The target is Ribonuclease VapC.

Target sequence: MSVLVDTSVWVDHFRRPLPALIQLLRSDNVLTHPLVMLELACGTPPEPRARTLGDLALLRQTRLAMPGEVADWIERERLYGRGCGAVDCSLLASVLLTASTRLWTRDRRLAELAEQFGVHYVPPDLP

Starting binder sequence: MTPEEIVEKFERAAEEEGVDLDDTIELVKAYFAGEAEEGLALIAIRALLRKYADYPAIREAAEEFKREYFQ

The predicted pose of the binder on its target:
């Protein structure tokens, strides 16, 4: 089972290391996504920026739901007009395309959506 | 195996396989100095193992480092 770790979780981890994320990294179960990388690049990742972003870019990726696929999915599932962002929908759609994969997020609305589709990752309570 | 022995193993692997591992060696040294973030180091070492899967000496050095310091 693999986990797409979204931007909010990476930000929390860089402020205070998350044991659950380290455990997933040790077992090679963490995936990334080009939009997660883009959001991290828009922020203030740990210095040196180029090293931090370069290392994160080495993670394996989910399958990528293309914009047209995401748009079709939004229409089919009637997700429009509910406060869902294009990035959130793209990440969730990409997780749904990727076998045995779940989404870890600190964003409450995205977590609720991931739970609706049965792919929400709840990290274990580790010391 | 000591931190120095692991660095030396990477240096020998680079020479033997004809590959530039300077960035990898600096990462290993930074980790031993307590200067590398553990998660980022794990990502980099696993990427190294994937990239050089067909380079036995590099793979062996990376597996030894991972075994000794990340498990």
């Amino acid at each position: 089972m693999s986990v797409l770790v979204d931007t909010s979780v990476w930000v929390d981890h860089f402020r205070r290391p998350l044991p659950a994320l380290i455990q997933l990294l040790r077992s090679d179960n963490v995936l990334t996504h080009p939009l997660v990388m883009l959001e991290l690049a828009c922020g203030t990742p740990p210095e040196p920026r180029a090293r931090t972003l370069g290392d994160l870019a080495l993670l394996r990726q989910t399958r990528l739901a293309m914009p047209g696929e995401v748009a079709d999915w939004i229409e089919r599932e009637r997700l429009y007009g509910r406060g869902c962002g294009a990035v959130d929908c793209s990440l969730l759609a990409s997780v749904l395309l990727t076998a045995s994969t779940r989404l870890w997020t600190r964003d409450r609305r995205l977590a609720e959506l991931a739970e609706q589709f049965g792919v929400h990752y709840v990290p274990p309570d580790l010391p | 195996m000591t931190p120095e022995e692991i660095v030396e193993k990477f240096e020998r692997a680079a020479e033997e396989e004809g590959v530039d591992l300077d960035d990898t060696i600096e990462l290993v040294k930074a980790y031993f100095a307590g200067e590398a973030e553990e998660g980022l180091a794990l990502i980099a070492i696993r990427a190294l193992l994937r990239k050089y899967a067909d380079y036995p000496a590099i793979r062996e050095a990376a597996e030894e480092f991972k075994r000794e310091y990340f498990q």

Every structure and effect on binding below is a computed estimate, presumably reasonable but never measured.

## Round 1: Position 71

Problem: Is the binder substitution Gln71Ser predicted to strengthen or weaken binding?

Solution: Neither; predicted binding stays about the same. The terminal glutamine only grazes target Arg26, so there seems little to lose, and serine makes no lasting contact. The starting binder remains the template, meaning the best design so far.

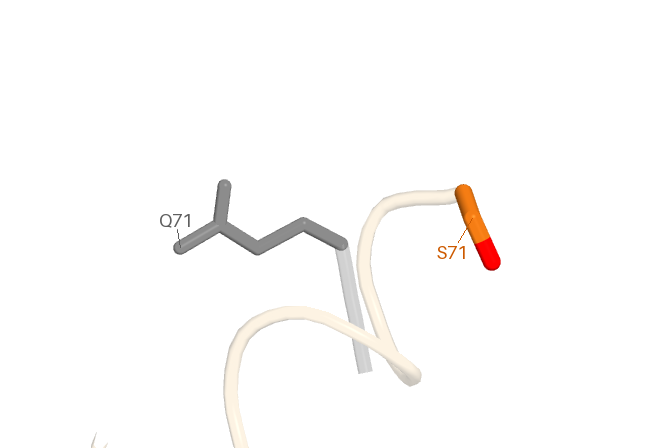
Gln71Ser is shown with the old side chain gray and the new one orange; target residues, blue in close-ups, are here too distant to be drawn. In every panel, a dashed line is a polar contact in that particular model; only those that persist from model to model count as bonds in the text.

## Round 2: Position 37

Problem: Would the Glu37Ser variant be expected to bind less well than the template?

Solution: Yes, far less well in the prediction. The binder's loop residue Glu37 hydrogen-bonds to target His13, and serine is probably too short to do so. The variant cannot be placed reliably on the target and is dropped.

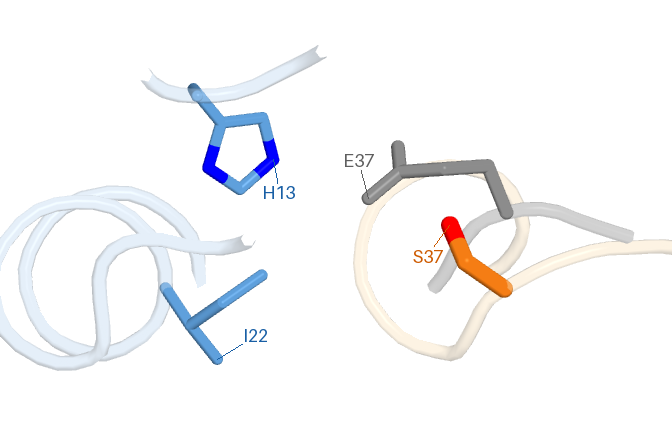
Glu37Ser is overlaid on the earlier pose, with target His13 and Ile22.

## Round 3: Positions 38 and 40

Problem: Is predicted binding enhanced by Glu38Ala with Leu40Val?

Solution: No, it is greatly diminished, and the template stands. In binder helix 3, Glu38 lies against target Ile22 and forms a salt bridge with target Arg26, while Leu40 rests on target Thr52, Asp55 and Leu56. Smaller side chains plausibly forfeit these contacts, but the variant's pose is uncertain and the two effects cannot be separated.

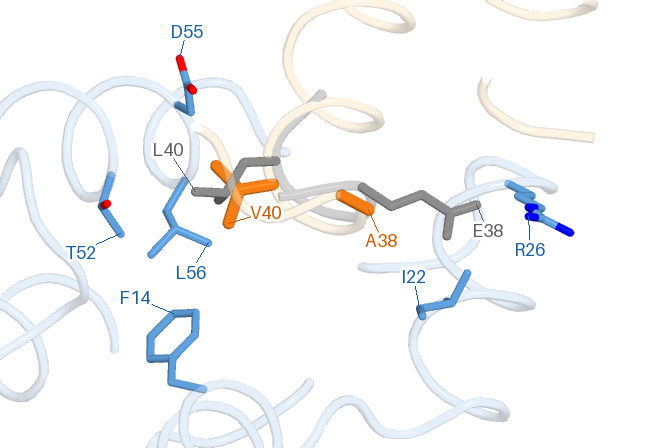
Glu38Ala and Leu40Val appear with target Phe14, Ile22, Arg26, Thr52, Asp55 and Leu56.

## Round 4: Position 44

Problem: Is Ala44His predicted to strengthen or weaken binding?

Solution: It is predicted to strengthen it greatly. This helix 3 alanine hardly reaches target Asp55 and Leu58. Histidine is longer and polar, and its hydrogen bond to Asp55 likely explains the gain. The variant becomes the template.

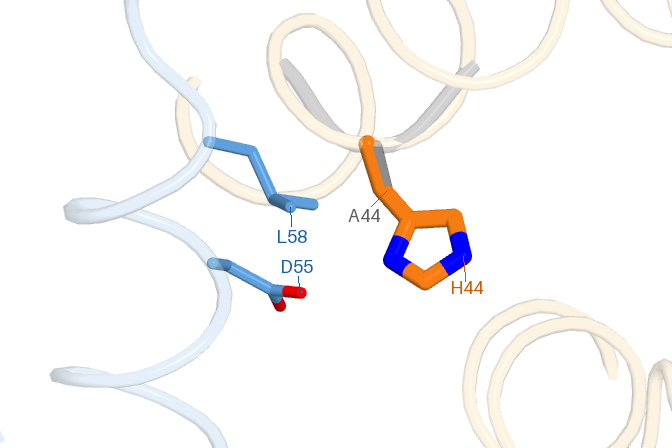
Ala44His appears with target Asp55 and Leu58.

## Round 5: Positions 38 and 39

Problem: Would a variant with Glu38Trp and Gly39Met be expected to bind less well than the template?

Solution: No, it is modelled to bind about as well. Tryptophan leans on target Ile22 and Arg26 but cannot keep the salt bridge. Methionine reaches target Trp10 and Leu25, where glycine only skimmed Ile22 and Leu25.

Elsewhere, binder Arg46 gains a hydrogen bond to the backbone of target Leu25, while binder Glu37, Leu40 and Leu42 lose contact with target His13, Phe14 and Leu25, respectively. Gains and losses seem to cancel, and neither substitution is kept.

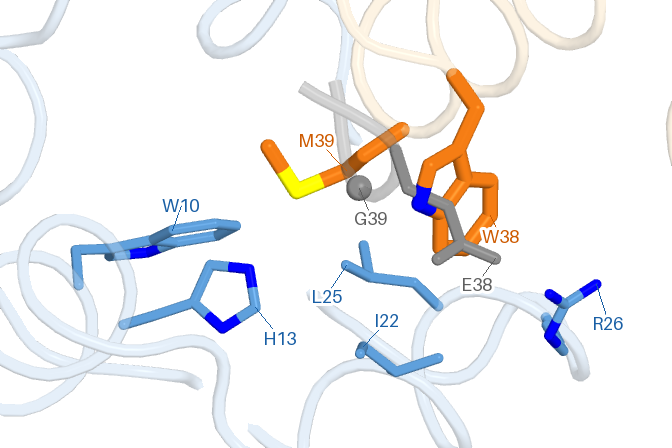
Glu38Trp and Gly39Met appear with target Trp10, His13, Ile22, Leu25 and Arg26.

## Round 6: Positions 40 and 70

Problem: Is predicted binding enhanced by Leu40Asn with Phe70Asp?

Solution: No, it falls sharply, and the template stands. Binder Leu40 nestles among target Phe14, Thr52, Asp55 and Leu56, whereas binder Phe70 only brushes target Arg26. A polar amide in that largely hydrophobic patch is a plausible cause, but no dependable pose emerges and the aspartate may contribute.

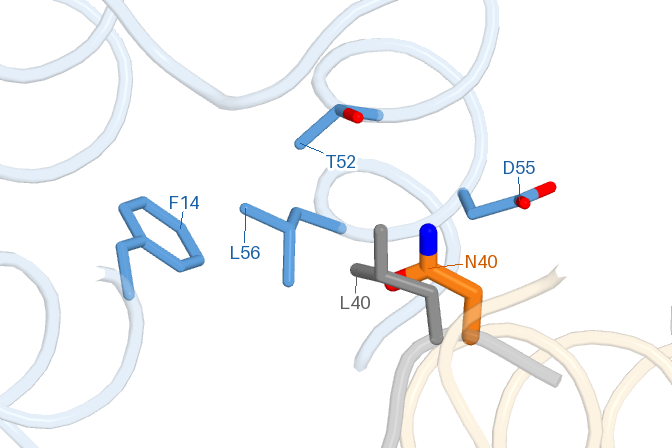
Leu40Asn appears with target Phe14, Thr52, Asp55 and Leu56.

## Round 7: Positions 27 and 47

Problem: Are Leu27Arg and Ala47Leu together predicted to strengthen or weaken binding?

Solution: They are predicted to weaken it severely and are discarded. Leu27, in binder helix 2, grazes target Arg51 and Asp55, and binder Ala47 sits against target Leu58. Arginine might be repelled by Arg51, or leucine might crowd Leu58. With no trustworthy pose, both remain guesses.

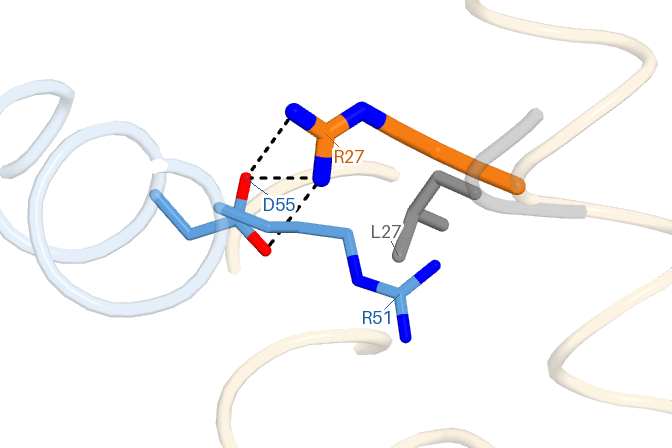
Leu27Arg appears with target Arg51 and Asp55.

## Round 8: Positions 43 and 47

Problem: Would a variant with Ile43Tyr and Ala47Tyr be expected to bind less well than the template?

Solution: Yes, predicted binding is far poorer, so the template stays. Binder Ile43 fits among target Leu25, Leu58 and Leu59, and Ala47, one helical turn along, also meets Leu58. Two tyrosines may be too bulky for this leucine surface, though the variant has no reliable placement to show it.

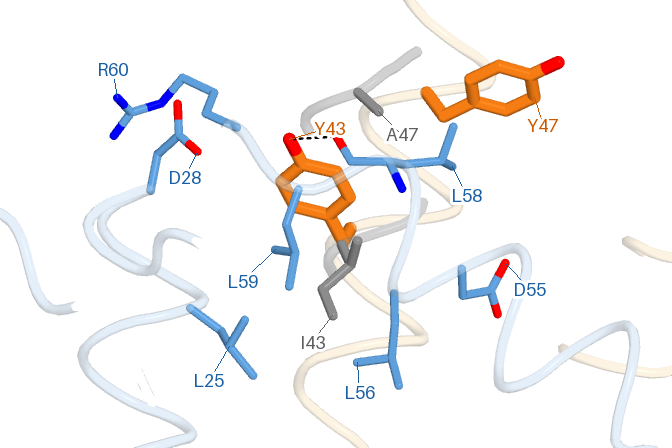
Ile43Tyr and Ala47Tyr appear with target residues including Leu25, Leu58 and Leu59.

## Round 9: Position 40

Problem: Is predicted binding enhanced by Leu40Phe?

Solution: No, it is greatly diminished, and the template stands. The ring keeps leucine's contacts with target Phe14 and Leu56 and reaches Trp10, but leaves Thr52 and Asp55. Binder Glu38 and Leu42 come away from target Ile22 and Leu25, and binder Arg50 loses its salt bridge to target Asp28. The larger side chain seems to unsettle the rest of helix 3.

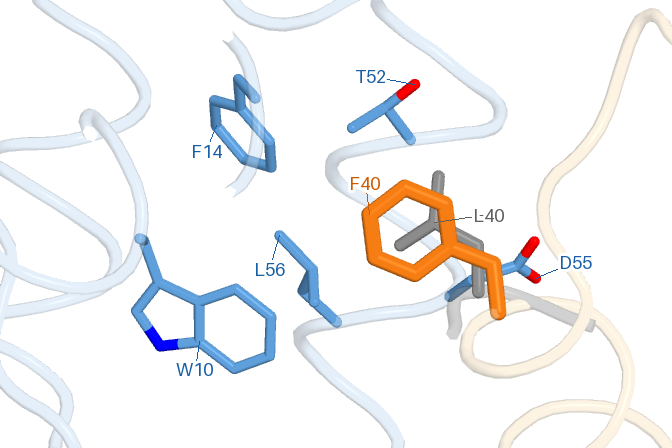
Leu40Phe appears with target Trp10, Phe14, Thr52, Asp55 and Leu56.

## Round 10: Positions 27 and 35

Problem: Are Leu27Phe and Glu35Lys together predicted to strengthen or weaken binding?

Solution: They are predicted to weaken it and are not kept. Phenylalanine, like leucine, only brushes target Arg51. The backbone of binder Glu35 hydrogen-bonds to that arginine, whereas lysine holds no stable contact. Charge reversal may push this loop away, although neither substitution is tested alone.

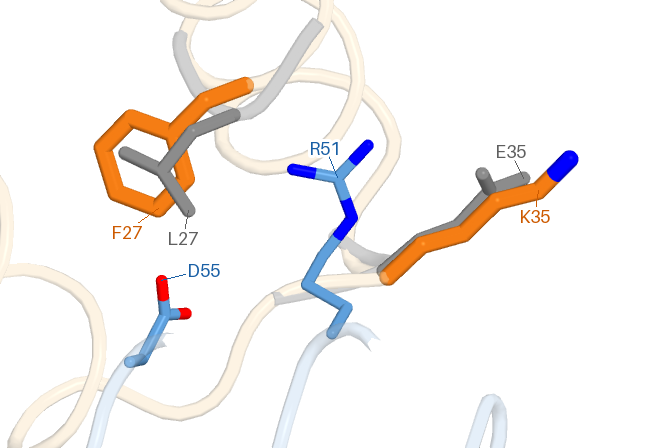
Leu27Phe and Glu35Lys appear with target Arg51 and Asp55.

## Round 11: Positions 40 and 46

Problem: Would a variant with Leu40Phe and Arg46Asn be expected to bind less well than the template?

Solution: No, it is predicted to bind better, and it becomes the template. Phenylalanine keeps leucine's contacts with target Phe14, Thr52 and Leu56, though not Asp55. Asparagine stays against target Asp28 and hydrogen-bonds to the target backbone at Leu25, where arginine used Arg26. Binder Lys66 now bonds to that Arg26 backbone, while binder His44 loses its bond to target Asp55.

Leu40Phe alone fares badly on the same template, so Arg46Asn makes the difference between the two variants. Perhaps the shorter side chain lets helix 3 settle with the ring in place.

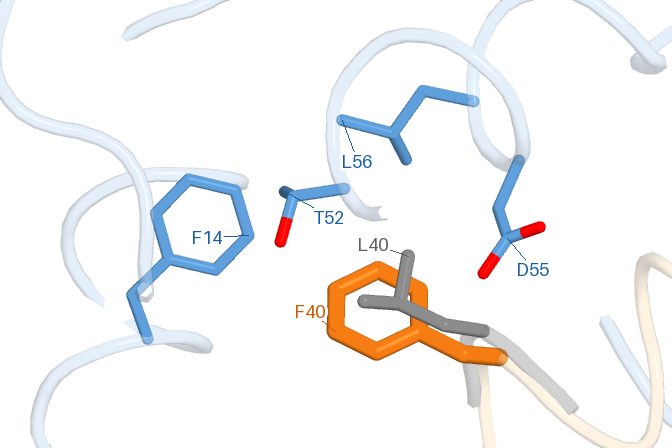
Leu40Phe appears with target Phe14, Thr52, Asp55 and Leu56.

## Round 12: Positions 70 and 71

Problem: Is predicted binding enhanced by Phe70Leu with Gln71Ser?

Solution: Yes, it is enhanced, and both substitutions join the template. The contacts do not explain why: before and after, the backbone of binder residue 70 hydrogen-bonds to target Arg26, which residue 71 merely grazes. Gln71Ser alone is neutral in round 1, hinting at a role for leucine, but that is on a different template.

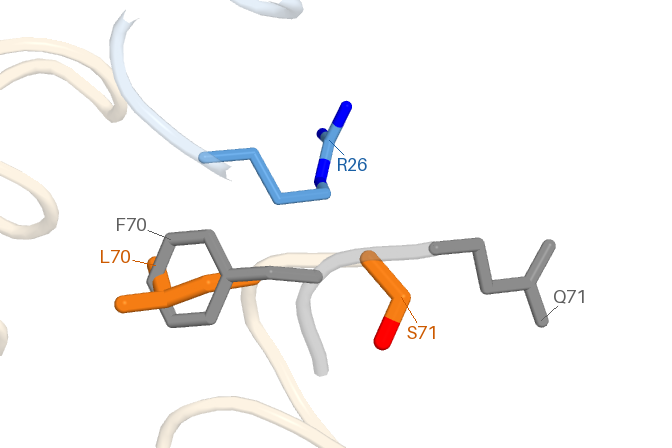
Phe70Leu and Gln71Ser appear with target Arg26.

## Round 13: Positions 27 and 35

Problem: Are Leu27Met and Glu35Ile together predicted to strengthen or weaken binding?

Solution: Neither; predicted binding is about the same, and the template stays. Binder residue 27 has no persistent target contact in either form. Isoleucine gives up the backbone hydrogen bond to target Arg51 and only skims it. That bond therefore seems dispensable, and its loss alone is unlikely to explain round 10.

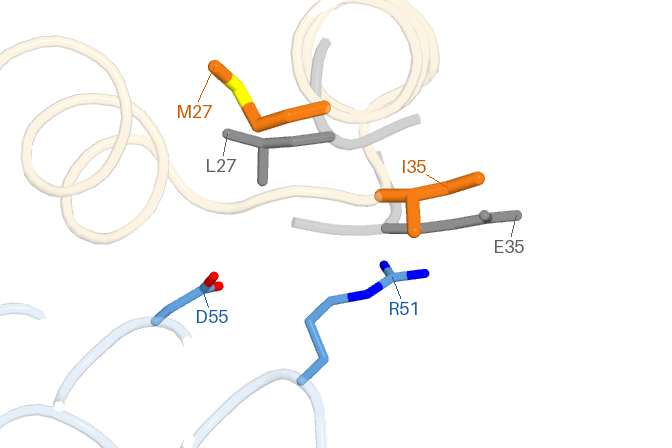
Leu27Met and Glu35Ile appear with target Arg51 and Asp55.

## Round 14: Position 46

Problem: Would the Asn46Lys variant be expected to bind less well than the template?

Solution: Yes, far less well as modelled, so it is dropped. Lysine moves the hydrogen bond from the backbone of target Leu25 to that of Arg26, lies along Arg26 and forms a salt bridge with target Asp28. Binder Leu27, Glu37 and Ile43 also pick up contacts.

However, binder Leu42 leaves target Leu25, and binder Arg50 loses both its salt bridge to Asp28 and its bond to the backbone of target Leu58. Lysine may be displacing a more useful partner for Asp28.

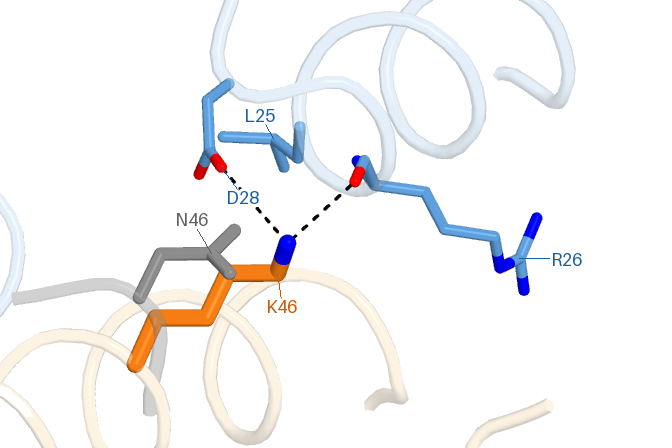
Asn46Lys appears with target Leu25, Arg26 and Asp28.

## Round 15: Positions 40 and 46

Problem: Is predicted binding enhanced by Phe40Val with Asn46Asp?

Solution: No, it is greatly diminished, and the template stands. Valine touches target Thr52 and Asp55 but misses the hydrophobic Phe14 and Leu56. Aspartate loses the bond to the backbone of target Leu25 and puts a negative charge beside target Asp28. Either change could be costly, and new contacts from binder Glu37, Leu42 and Ile43 apparently do not compensate.

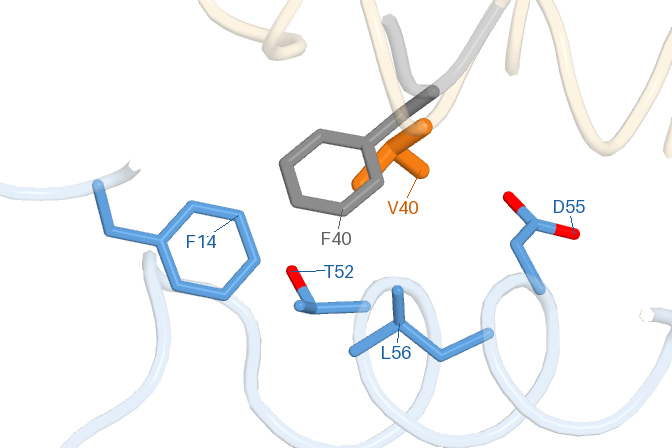
Phe40Val appears with target Phe14, Thr52, Asp55 and Leu56.

## Round 16: Position 46

Problem: Is Asn46Arg predicted to strengthen or weaken binding?

Solution: It is predicted to weaken it, so asparagine stays. Arginine keeps the bond to the backbone of target Leu25, adds one to that of Arg26 and forms a salt bridge with target Asp28. Binder Phe40 and Ile43 gain contacts, and His44 regains its bond to target Asp55.

Yet binder Leu42 leaves target Leu25, and binder Arg50 loses its salt bridge to Asp28 and its packing against target Arg60. As with lysine, a long positive side chain seems to compete with Arg50 in this template.

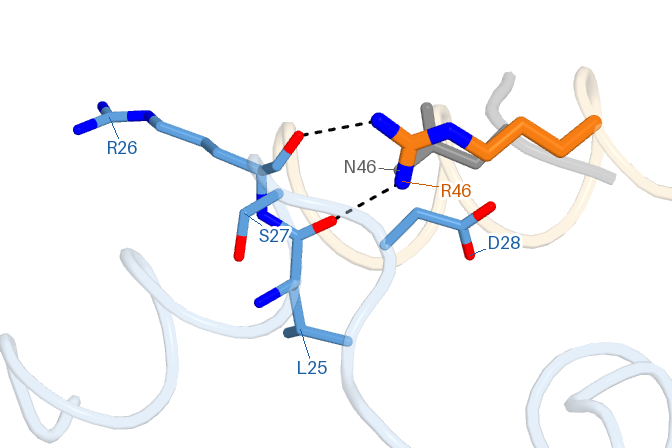
Asn46Arg appears with target Leu25, Arg26, Ser27 and Asp28.

## What the predictions favor

The best design comes from round 12 and carries Leu40Phe, Ala44His, Arg46Asn, Phe70Leu and Gln71Ser. Its interface is confidently modelled, and it is predicted to bind far better than the starting binder.

Final binder sequence: MTPEEIVEKFERAAEEEGVDLDDTIELVKAYFAGEAEEGFALIHINALLRKYADYPAIREAAEEFKREYLS

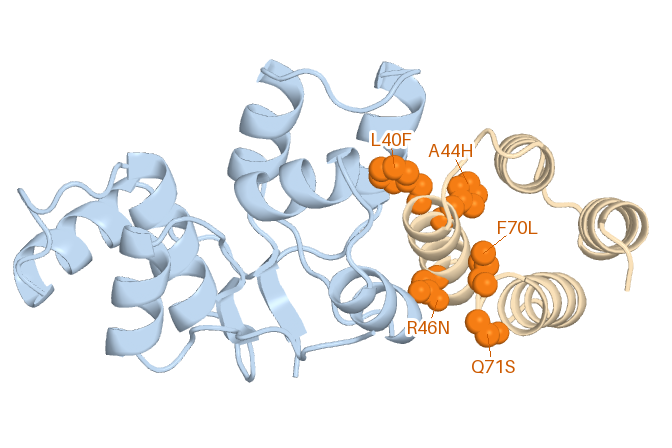
The final complex shows the target in pale blue and the binder in pale orange, with side chains that differ from the start as orange spheres.

The predictions favor an interface carried by binder helix 3, with a hydrophobic centre. Position 40 suits leucine, or phenylalanine when paired with Asn46, against target Phe14, Thr52 and Leu56. Binder Leu42, Ile43 and the small Ala47 cover target Leu25, Leu58 and Leu59. Histidine is favored over alanine at 44, although its bond to target Asp55 is absent from the final model.

Polar contacts surround this centre. Binder Glu37 bonds to target His13, and binder Glu38 and Arg50 form salt bridges with target Arg26 and Asp28, respectively. Alongside Phe40, position 46 does best with a short, neutral hydrogen-bond donor. Binder Lys66 and the backbone of Leu70 add bonds to target Arg26.

The predictions disfavor serine at binder position 37 and, with Phe40 present, lysine or arginine at 46. Evidence from paired substitutions also cautions against valine or asparagine at 40, aspartate at 46, and larger side chains at 43 and 47. Across the series, extra contacts at one position tend not to improve predicted binding when they cost established contacts along the helix.